# Redesigning a minibinder for a Bacillus DUF4176 protein

The target is a DUF4176 domain-containing protein from Bacillus.

Target sequence: MNEDLKKKLKALAMEKVEKITGSLDKEKQIEFGFMIKDFFDLFLEDLSVLQDLYRAYKKYIPSLALHTHHGELFYQNEMDVYTIQFLEKKFSVHEEAYADLLAYSIEMMRDVLPLGSVVELDPTYFNLEQQGESPVKIVITGRFIAQKGYNAYFPYTGIVYPVGLMKPGAQIHFTPSLIKKVIHHGFKDETEEAYQFLIKKEFILDKEMKSIEFSDADMKKLQEERSVIKEGDRNGIIR

Starting binder: MVAFIQIIEDEDGGEVELILYIYDAFDGKLLKKKTYYVDKNSPKYEEELDEAYKKIFDEVEETNKKL

Here is the predicted structure of the unmutated complex.
């Protein structure tokens, strides 16, 4: 990812961080608001740190210490209250805000492969009879595969190399974690960089969509269905 | 999590098969495998395909909640 695009995406991520922070209880905003912003201003470009903190949450780890470029960072989970301590500062948020702050930041700041990229799939997860004997390779043909009525997307779709769509079972929608390695980076110019900025702004910031890897069934979705008794015509745009 | 959908289109033109796989990213265990069929010749094909994808997204979100 070039530095100009990275700066623009960081600005979008900070805008999302501010939206989430602004939705906290007023008491929490006063106590922790600046510390939350300071944390993400420092760490939005340290994707591995954000990913480690999200994994700790998903594994329900009670505590974790990380050595970072900005010093020691401490994570603590106590009864679904998540506390981050960094540079003699700290903030605490409930699970929903913690998960959202990290998920949207990770999705905004992580690389997106261009169309025509070729990846090798992780054989740990792709031990299917139709794989054959060699590692499965996918050509990326689409990104941000959304479903109408859901506020979620699959990051990638692709076709199995070399046969492509000539065979049944050659098209796969998938999460980035299925990728073992990138064999070839597709063509990327100013048009692709502009597209990545615009699609991330639209999907992640404006529509508040999550990759399917971070989206879960929650009480917000259930409450909407019960209170409004409406269906469909929410998000779901690109397939 | 690791999730993917394999799309198999019957060469004889009758059916689209969507196979959902969900794995735990931390230990590599298969959490869910479900298959959905859509009749390509149905006059409501697009609607039925949308319904299959809705079921798939529901399944992934429910599995993610349990993790």
């Amino acid at each position: 990812m070039n530095e100009d695009l990275k700066k623009k995406l960081k600005a979008l991520a900070m805008e999302k961080v501010e939206k989430i922070t602004g939705s906290l209880d007023k008491e929490k905003q006063i106590e922790f608001g600046f510390m939350i912003k300071d944390f993400f201003d420092l760490f939005l470009e340290d994707l591995s740190v954000l990913q480690d903190l999200y994994r700790a949450y998903k594994k329900y780890i009670p505590s974790l210490a990380l050595h970072t470029h900005h010093g020691e960072l401490f994570y603590q989970n106590e009864m679904d209250v998540y506390t981050i301590q960094f540079l003699e500062k700290k903030f605490s948020v409930h699970e929903e805000a913690y998960a959202d702050l990290l998920a949207y930041s990770i999705e905004m700041m992580r690389d997106v492969l261009p169309l025509g990229s070729v990846v090798e799939l992780d054989p740990t997860y792709f031990n299917l009879e139709q794989q054959g004997e060699s590692p499965v390779k996918i050509v990326i043909t689409g990104r941000f595969i959304a479903q109408k009525g859901y506020n979620a997307y699959f990051p990638y779709t692709g076709i199995v190399y070399p046969v492509g769509l000539m065979k049944p079972g050659a098209q796969i929608h998938f999460t980035p974690s299925l990728i073992k390695k990138v064999i070839h980076h597709g063509f990327k110019d100013e048009t692709e960089e502009a597209y990545q900025f615009l699609i991330k702004k639209e999907f992640i910031l404006d529509k508040e969509m999550k990759s399917i890897e971070f989206s879960d069934a929650d009480m917000k979705k259930l409450q909407e269905e019960r209170s409004v008794i409406k269906e469909g015509d929410r998000n779901g745009i690109i397939r | 999590m690791v999730a993917f959908i394999q799309i198999i289109e019957d060469e004889d033109g009758g059916e689209v098969e969507l196979i959902l796989y969900i794995y735990d990213a931390f230990d590599g265990k298969l959490l869910k495998k479900k298959t959905y069929y859509v009749d390509k010749n149905s006059p409501k094909y697009e609607e039925e395909l949308d319904e299959a994808y809705k079921k798939i997204f529901d399944e992934v979100e429910e599995t993610n909640k349990k993790l």

All structures and effects described here come from computation, and none has been measured by experiment.

## Step 1: I5D

The binder's I5, on its first strand, rests against target F154 and H173 and shares a backbone hydrogen bond with H173. With aspartate here, predicted affinity drops sharply.

The variant has no reliable bound model, probably because burying a charge against these rings is costly. The starting design remains the baseline.

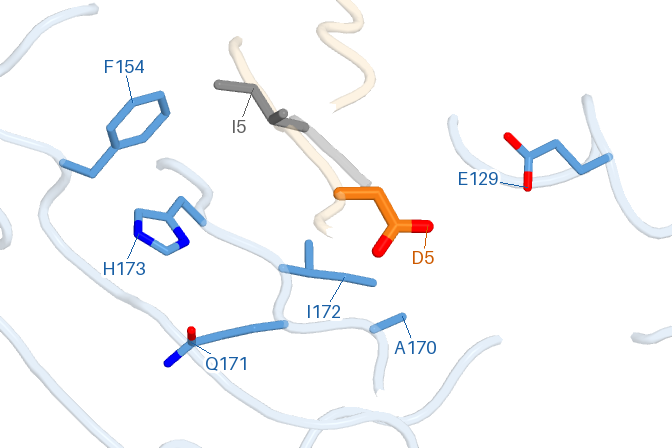
I5D near target F154 and H173, with the old side chain gray, the new one orange and target residues blue. Each close-up shows one of several predicted models, with close polar atoms joined by dashes; the description keeps to bonds found in a majority of the models.

## Step 2: N64E

Near the end of the binder's helix, N64 hydrogen-bonds to the backbone of target I212, E213 and S215, while its own backbone bonds to target K58. The modelled effect of N64E on binding is detrimental.

Glutamate forms a salt bridge with K58, but the bonds to the target backbone vanish and the binder shifts. Its side chain cannot donate hydrogen bonds as asparagine's does, which may explain the loss.

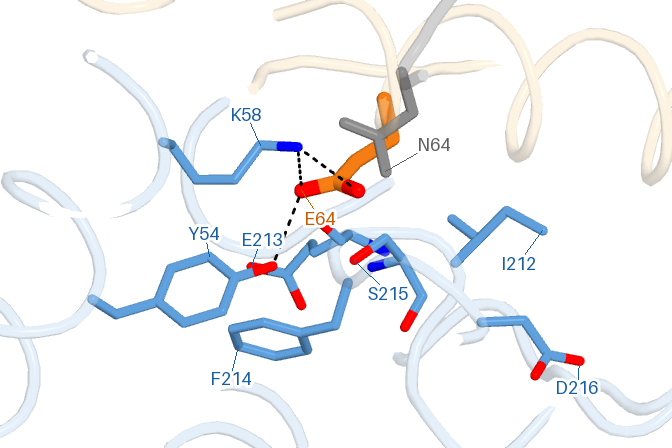
N64E beside target K58, I212, E213 and S215.

## Step 3: D50A

D50, in the binder's helix, hydrogen-bonds through its backbone to target Q147. D50A is predicted to be unfavorable for binding.

No dependable placement emerges. Alanine could make the same backbone bond, so that contact does not explain the result. D50 stays.

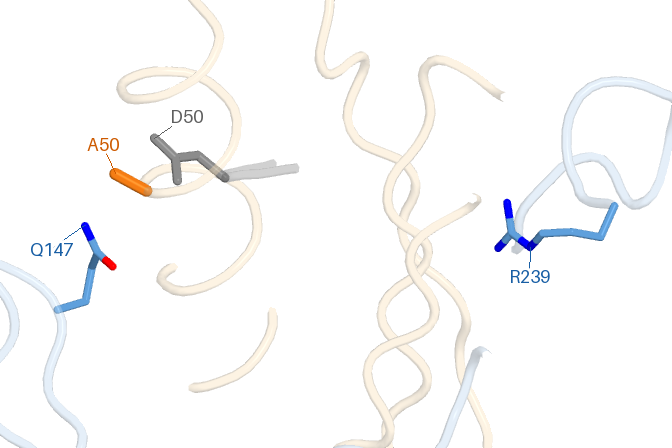
D50A with target Q147 and R239.

## Step 4: V2Y and A3L

On the binder's first strand, V2 touches target Y125, S177 and L178, while A3 meets target F154 and hydrogen-bonds to T175. Against the baseline, the pair greatly lowers computed affinity.

The binder's position becomes uncertain. Larger side chains may crowd the strand, though neither change can be blamed separately.

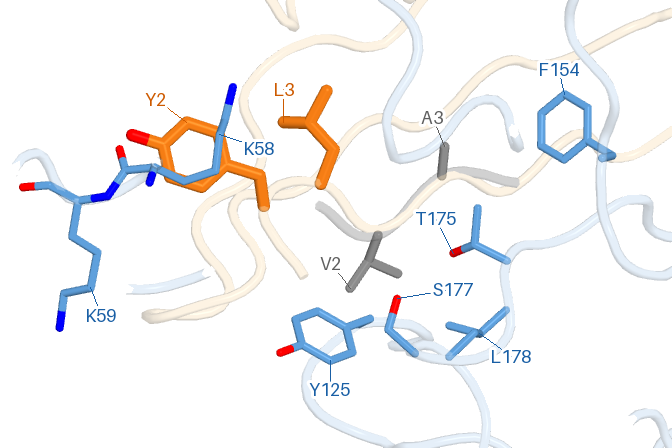
V2Y and A3L laid onto the earlier design's pose, near target Y125, F154, T175 and L178.

## Step 5: N64K

Lysine replaces the binder asparagine that bonds to the backbone of target I212, E213 and S215. Relative to the baseline, N64K weakens the predicted association.

The complex cannot be modelled with confidence. Lysine can donate hydrogen bonds, but is probably too long to reproduce those of asparagine.

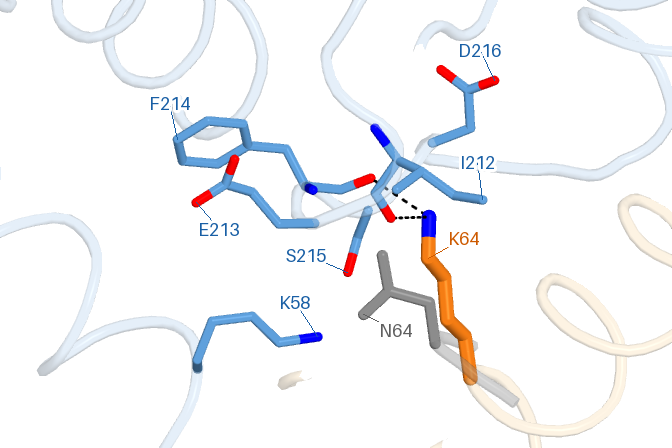
N64K near target K58 and I212 through D216.

## Step 6: Q6I

Q6, on the binder's first strand, touches target G169 and hydrogen-bonds to its backbone. The Q6I variant is expected to bind far more avidly than the baseline.

Isoleucine settles against target I172. Binder I7 and I8 lose contacts around target G169, while binder E9 gains a salt bridge to target K167 and binder D50 a hydrogen bond to target Q147. Binder K40 also approaches the like-charged K167. A branched, hydrophobic residue plausibly suits both the strand and I172. Q6I joins the baseline.

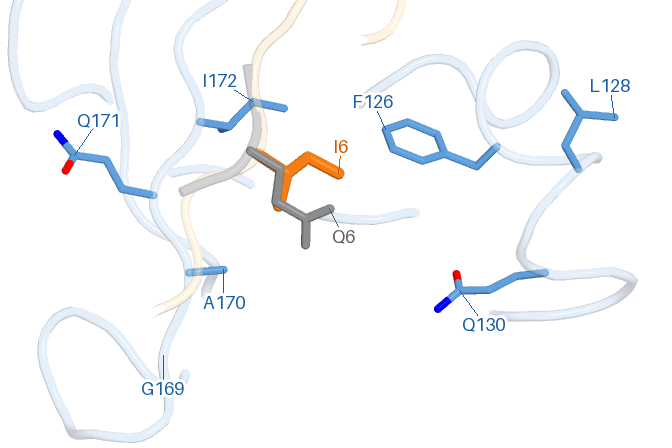
Q6I among target F126, L128, G169 and I172.

## Step 7: A3Y

The binder's A3 lies against target F154, its backbone paired with target T175. Predicted affinity for A3Y falls steeply.

No convincing bound arrangement remains. A bulky ring probably pushes the strands apart, which would also fit the result when leucine occupies this position in step 4.

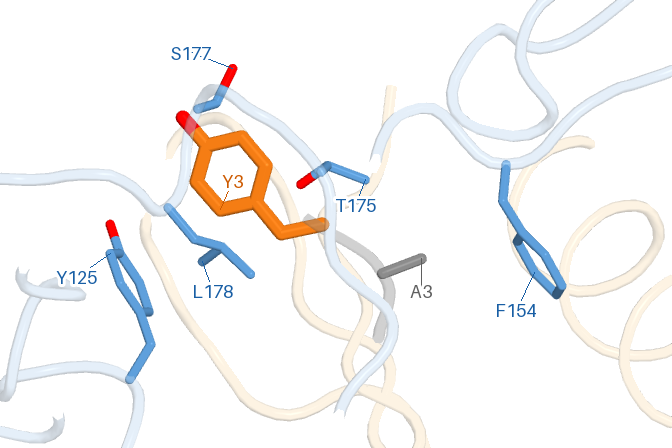
A3Y near target F154, T175 and S177.

## Step 8: I8V

I8, further along the binder's first strand, only grazes target G169 and A170. The computed effect of I8V on binding is about neutral.

Valine makes the same glancing contact, so the missing carbon seems to matter little. Binder D50 loses its added bond to target Q147. The baseline keeps I8.

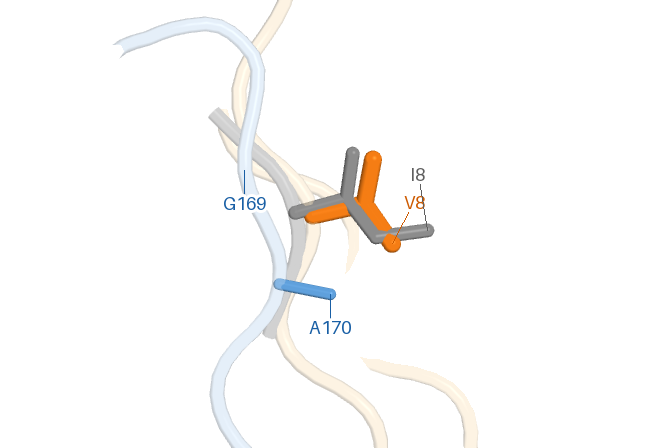
I8V beside target G169 and A170.

## Step 9: I5N and N64Y

Binder I5 contacts target F154 and H173, and binder N64 now bonds to the backbone of target E213 and S215. Together, the changes are predicted to be highly unfavorable for binding.

There is no trustworthy model of the complex. Losing a hydrophobic contact and losing the amide at position 64 could each hurt, but their shares cannot be separated.

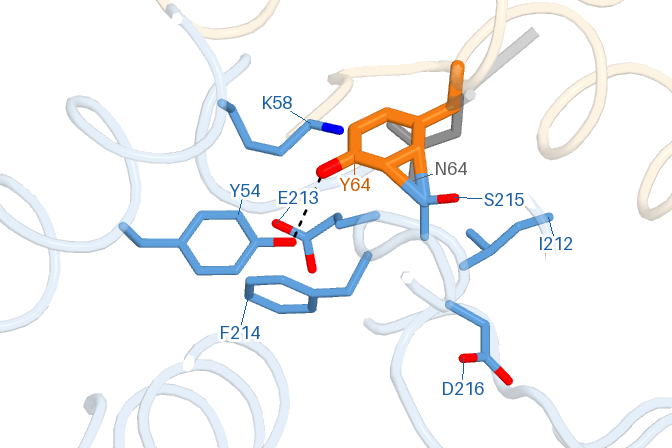
N64Y near target K58, E213, S215 and D216.

## Step 10: N64L

Leucine is close in size to the binder's N64, but its side chain cannot hydrogen-bond to target E213 or S215. Compared with the baseline, N64L lowers modelled affinity by a wide margin.

Leucine keeps only a contact with S215, and the binder moves. Filling the space is apparently no substitute for the hydrogen bonds.

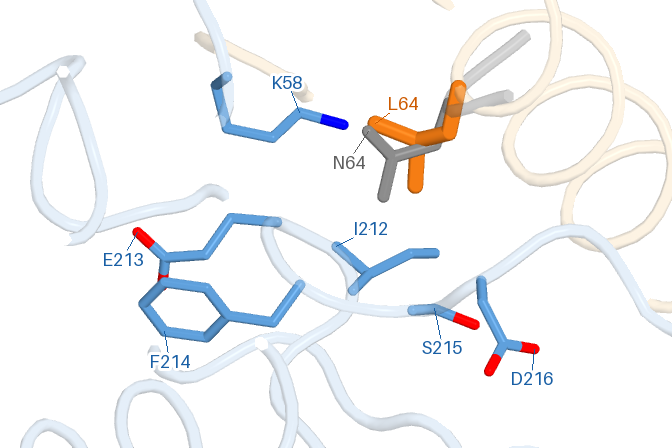
N64L with target K58, E213 and S215.

## Step 11: I7M and E62K

The binder's strand residue I7 lies against target Q171 and H173, while its helix residue E62 just brushes target A217. The pair weakens the predicted association relative to the baseline.

Methionine keeps the backbone bond to Q171 but loses the side-chain packing, and K62 remains peripheral. The salt bridge from binder E9 to target K167 also disappears. These losses may be responsible, though neither change is tested alone.

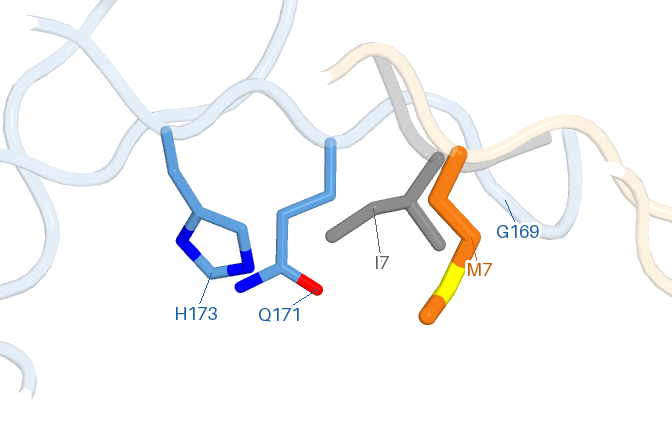
I7M beside target G169, Q171 and H173.

## Step 12: N64S

Serine offers a shorter polar side chain where the binder's N64 reaches target E213, S215 and D216. This variant is expected to bind less avidly than the baseline.

Serine hardly reaches S215 and D216, and the binder's first two residues lose contact with target S177. Position 64 seems to need length as well as polarity.

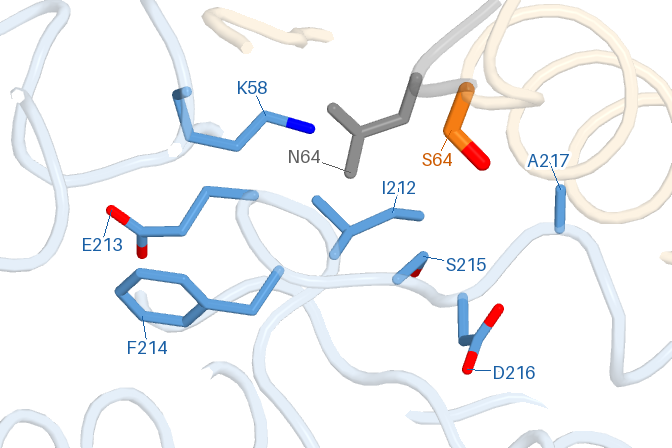
N64S near target E213, S215 and D216.

## Step 13: K66Q

K66, at the end of the binder's helix, has no lasting contact with the target. Predicted affinity for K66Q goes down.

Glutamine makes no lasting contact either, so the interface offers no explanation. K66 stays.

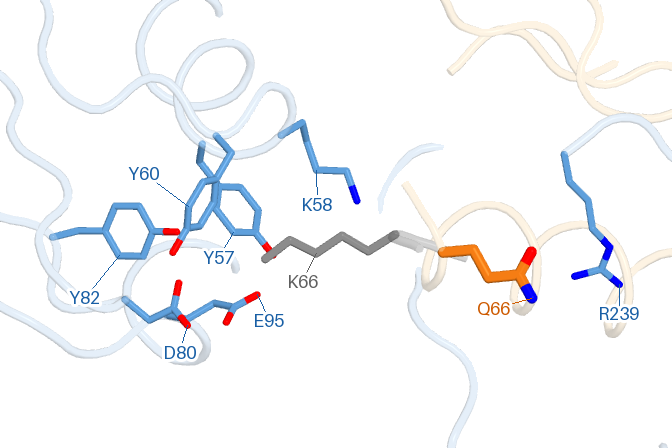
K66Q with target residues including Y57, K58 and Y60.

## Step 14: D58F

The binder's helix residue D58 touches target Y150 and hydrogen-bonds to it. The modelled effect of D58F on binding is roughly neutral.

Phenylalanine still meets Y150, perhaps making up for the lost bond with ring contact, while binder M1 leaves target E213. The change is not carried forward.

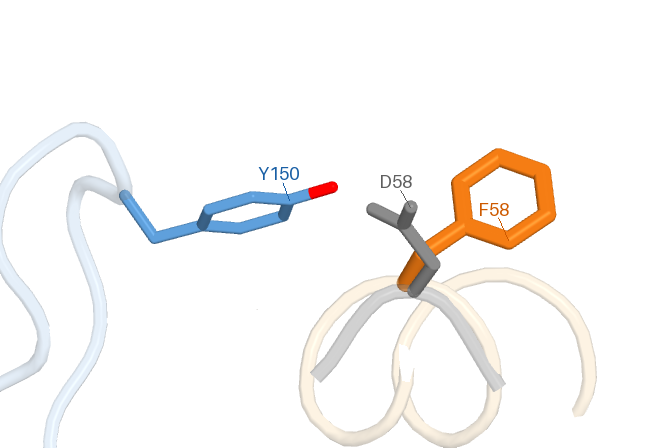
D58F beside target Y150.

## Step 15: V2W

V2 begins the binder's first strand, nestled among target Y125, S177 and L178. V2W is computed to be strongly unfavorable for binding.

Tryptophan only skims target T175 and S177. The binder shifts, losing its M1 contacts and the backbone pairing between its A3 and T175. The ring is probably too large, as tyrosine may be in step 4.

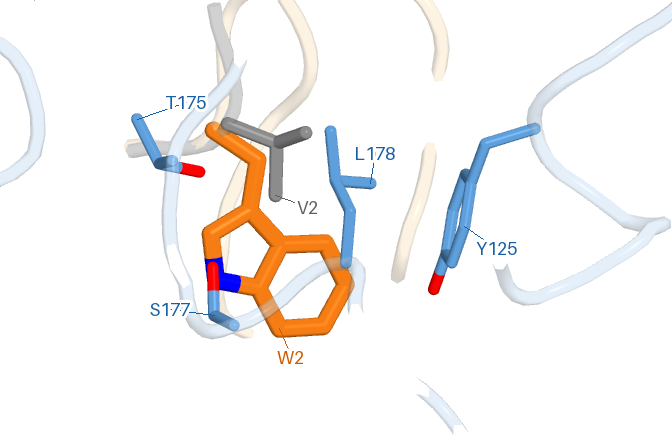
V2W near target Y125, T175, S177 and L178, with the old binder laid onto the new pose.

## Step 16: A3P and G28K

Binder A3 touches target F154 and bonds to T175, while G28, in a binder loop, sits at the fringe of target Y125. Against the baseline, the pair raises predicted affinity.

Proline gives up the hydrogen bonds but fits against target T175, I212 and E213. Lysine lies along target T124 and Y125. The added packing may outweigh contacts lost by binder M1 and V2, though neither change can claim the credit alone. Both enter the baseline.

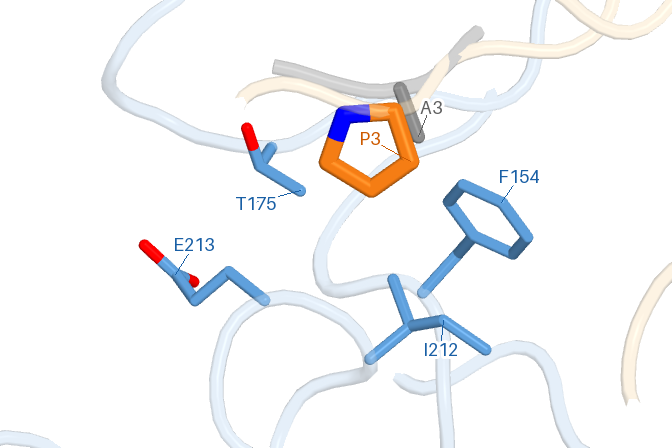
A3P among target F154, T175, I212 and E213.

## Step 17: K54S

K54, in the binder's helix, leans on target Q147 and Y150, and its backbone bonds to Y150. Relative to the baseline, K54S strengthens the modelled association.

Serine keeps the Y150 contacts and adds a hydrogen bond to Q147, as does the backbone of binder D50. A small hydroxyl-bearing side chain may give Q147 both room and a partner. K54S is carried forward.

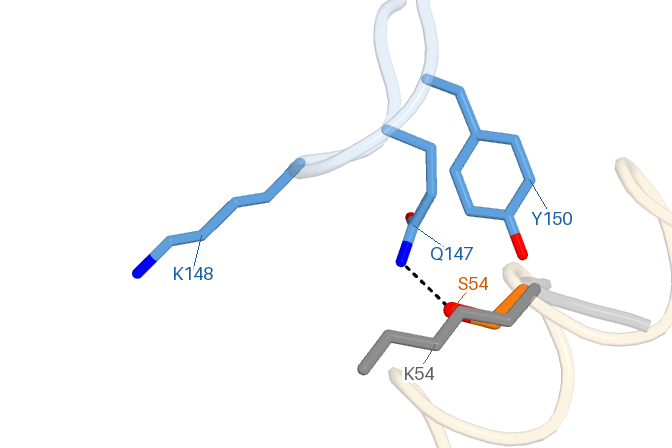
K54S with target Q147, K148 and Y150.

## Step 18: E61L

In the current baseline, the binder's helix residue E61 makes only faint contact with target Y150, S215, A217 and D218. The E61L variant is expected to bind more avidly than the baseline.

Leucine tucks against target Y150, S215 and D216, although binder K65 loses touch with target D218. A nonpolar side chain probably suits the tyrosine ring and avoids repelling the nearby aspartates. E61L is kept.

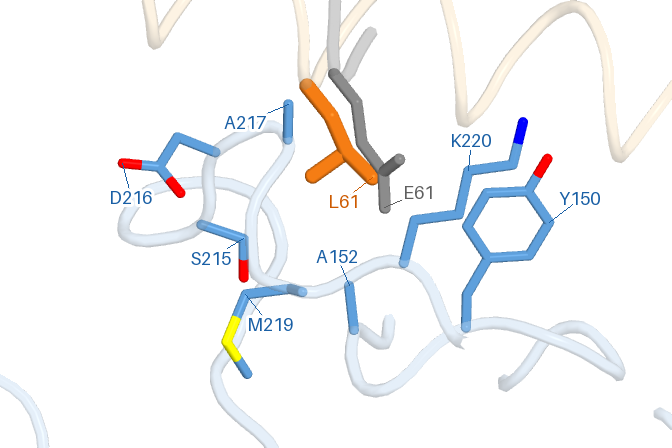
E61L among target Y150, S215, D216 and A217.

## The final design

The best design overall combines A3P, Q6I, G28K, K54S and E61L. It has a confidently modelled interface and is predicted to bind far better than the starting binder.

Final sequence: MVPFIIIIEDEDGGEVELILYIYDAFDKKLLKKKTYYVDKNSPKYEEELDEAYSKIFDEVLETNKKL

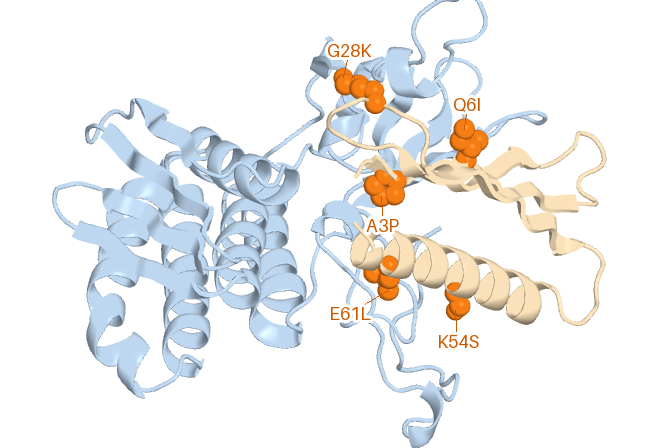
The final complex, with the target pale blue, the binder pale orange and the changed side chains as orange spheres.

## What this target wants from a binder

The predictions favor a hydrophobic first strand that pairs with the backbone of target Q171 and H173. Binder F4, never varied here, sits among target Y125, F126, I172, F174 and L178. Isoleucines at binder positions 5, 6 and 7 cover target F154 and Q171 through H173, with I6 bringing the largest predicted gain. Binder positions 2 and 3 suit compact residues such as valine and proline, although P3 is only tested alongside K28, which reaches target D122, T124 and Y125.

Along the binder's helix, the models favor a small polar residue at 54 for target Q147, leucine at 61 for target Y150, and asparagine at 64 for the backbone around target S215. The binder's untested Y53 and F57 supply aromatic contacts on the same face.

The predictions argue against bulky residues at binder positions 2 and 3, a charged or possibly any polar residue at 5, and every replacement tried at 64. They also favor keeping binder D50 and K66, for reasons the contacts leave unclear.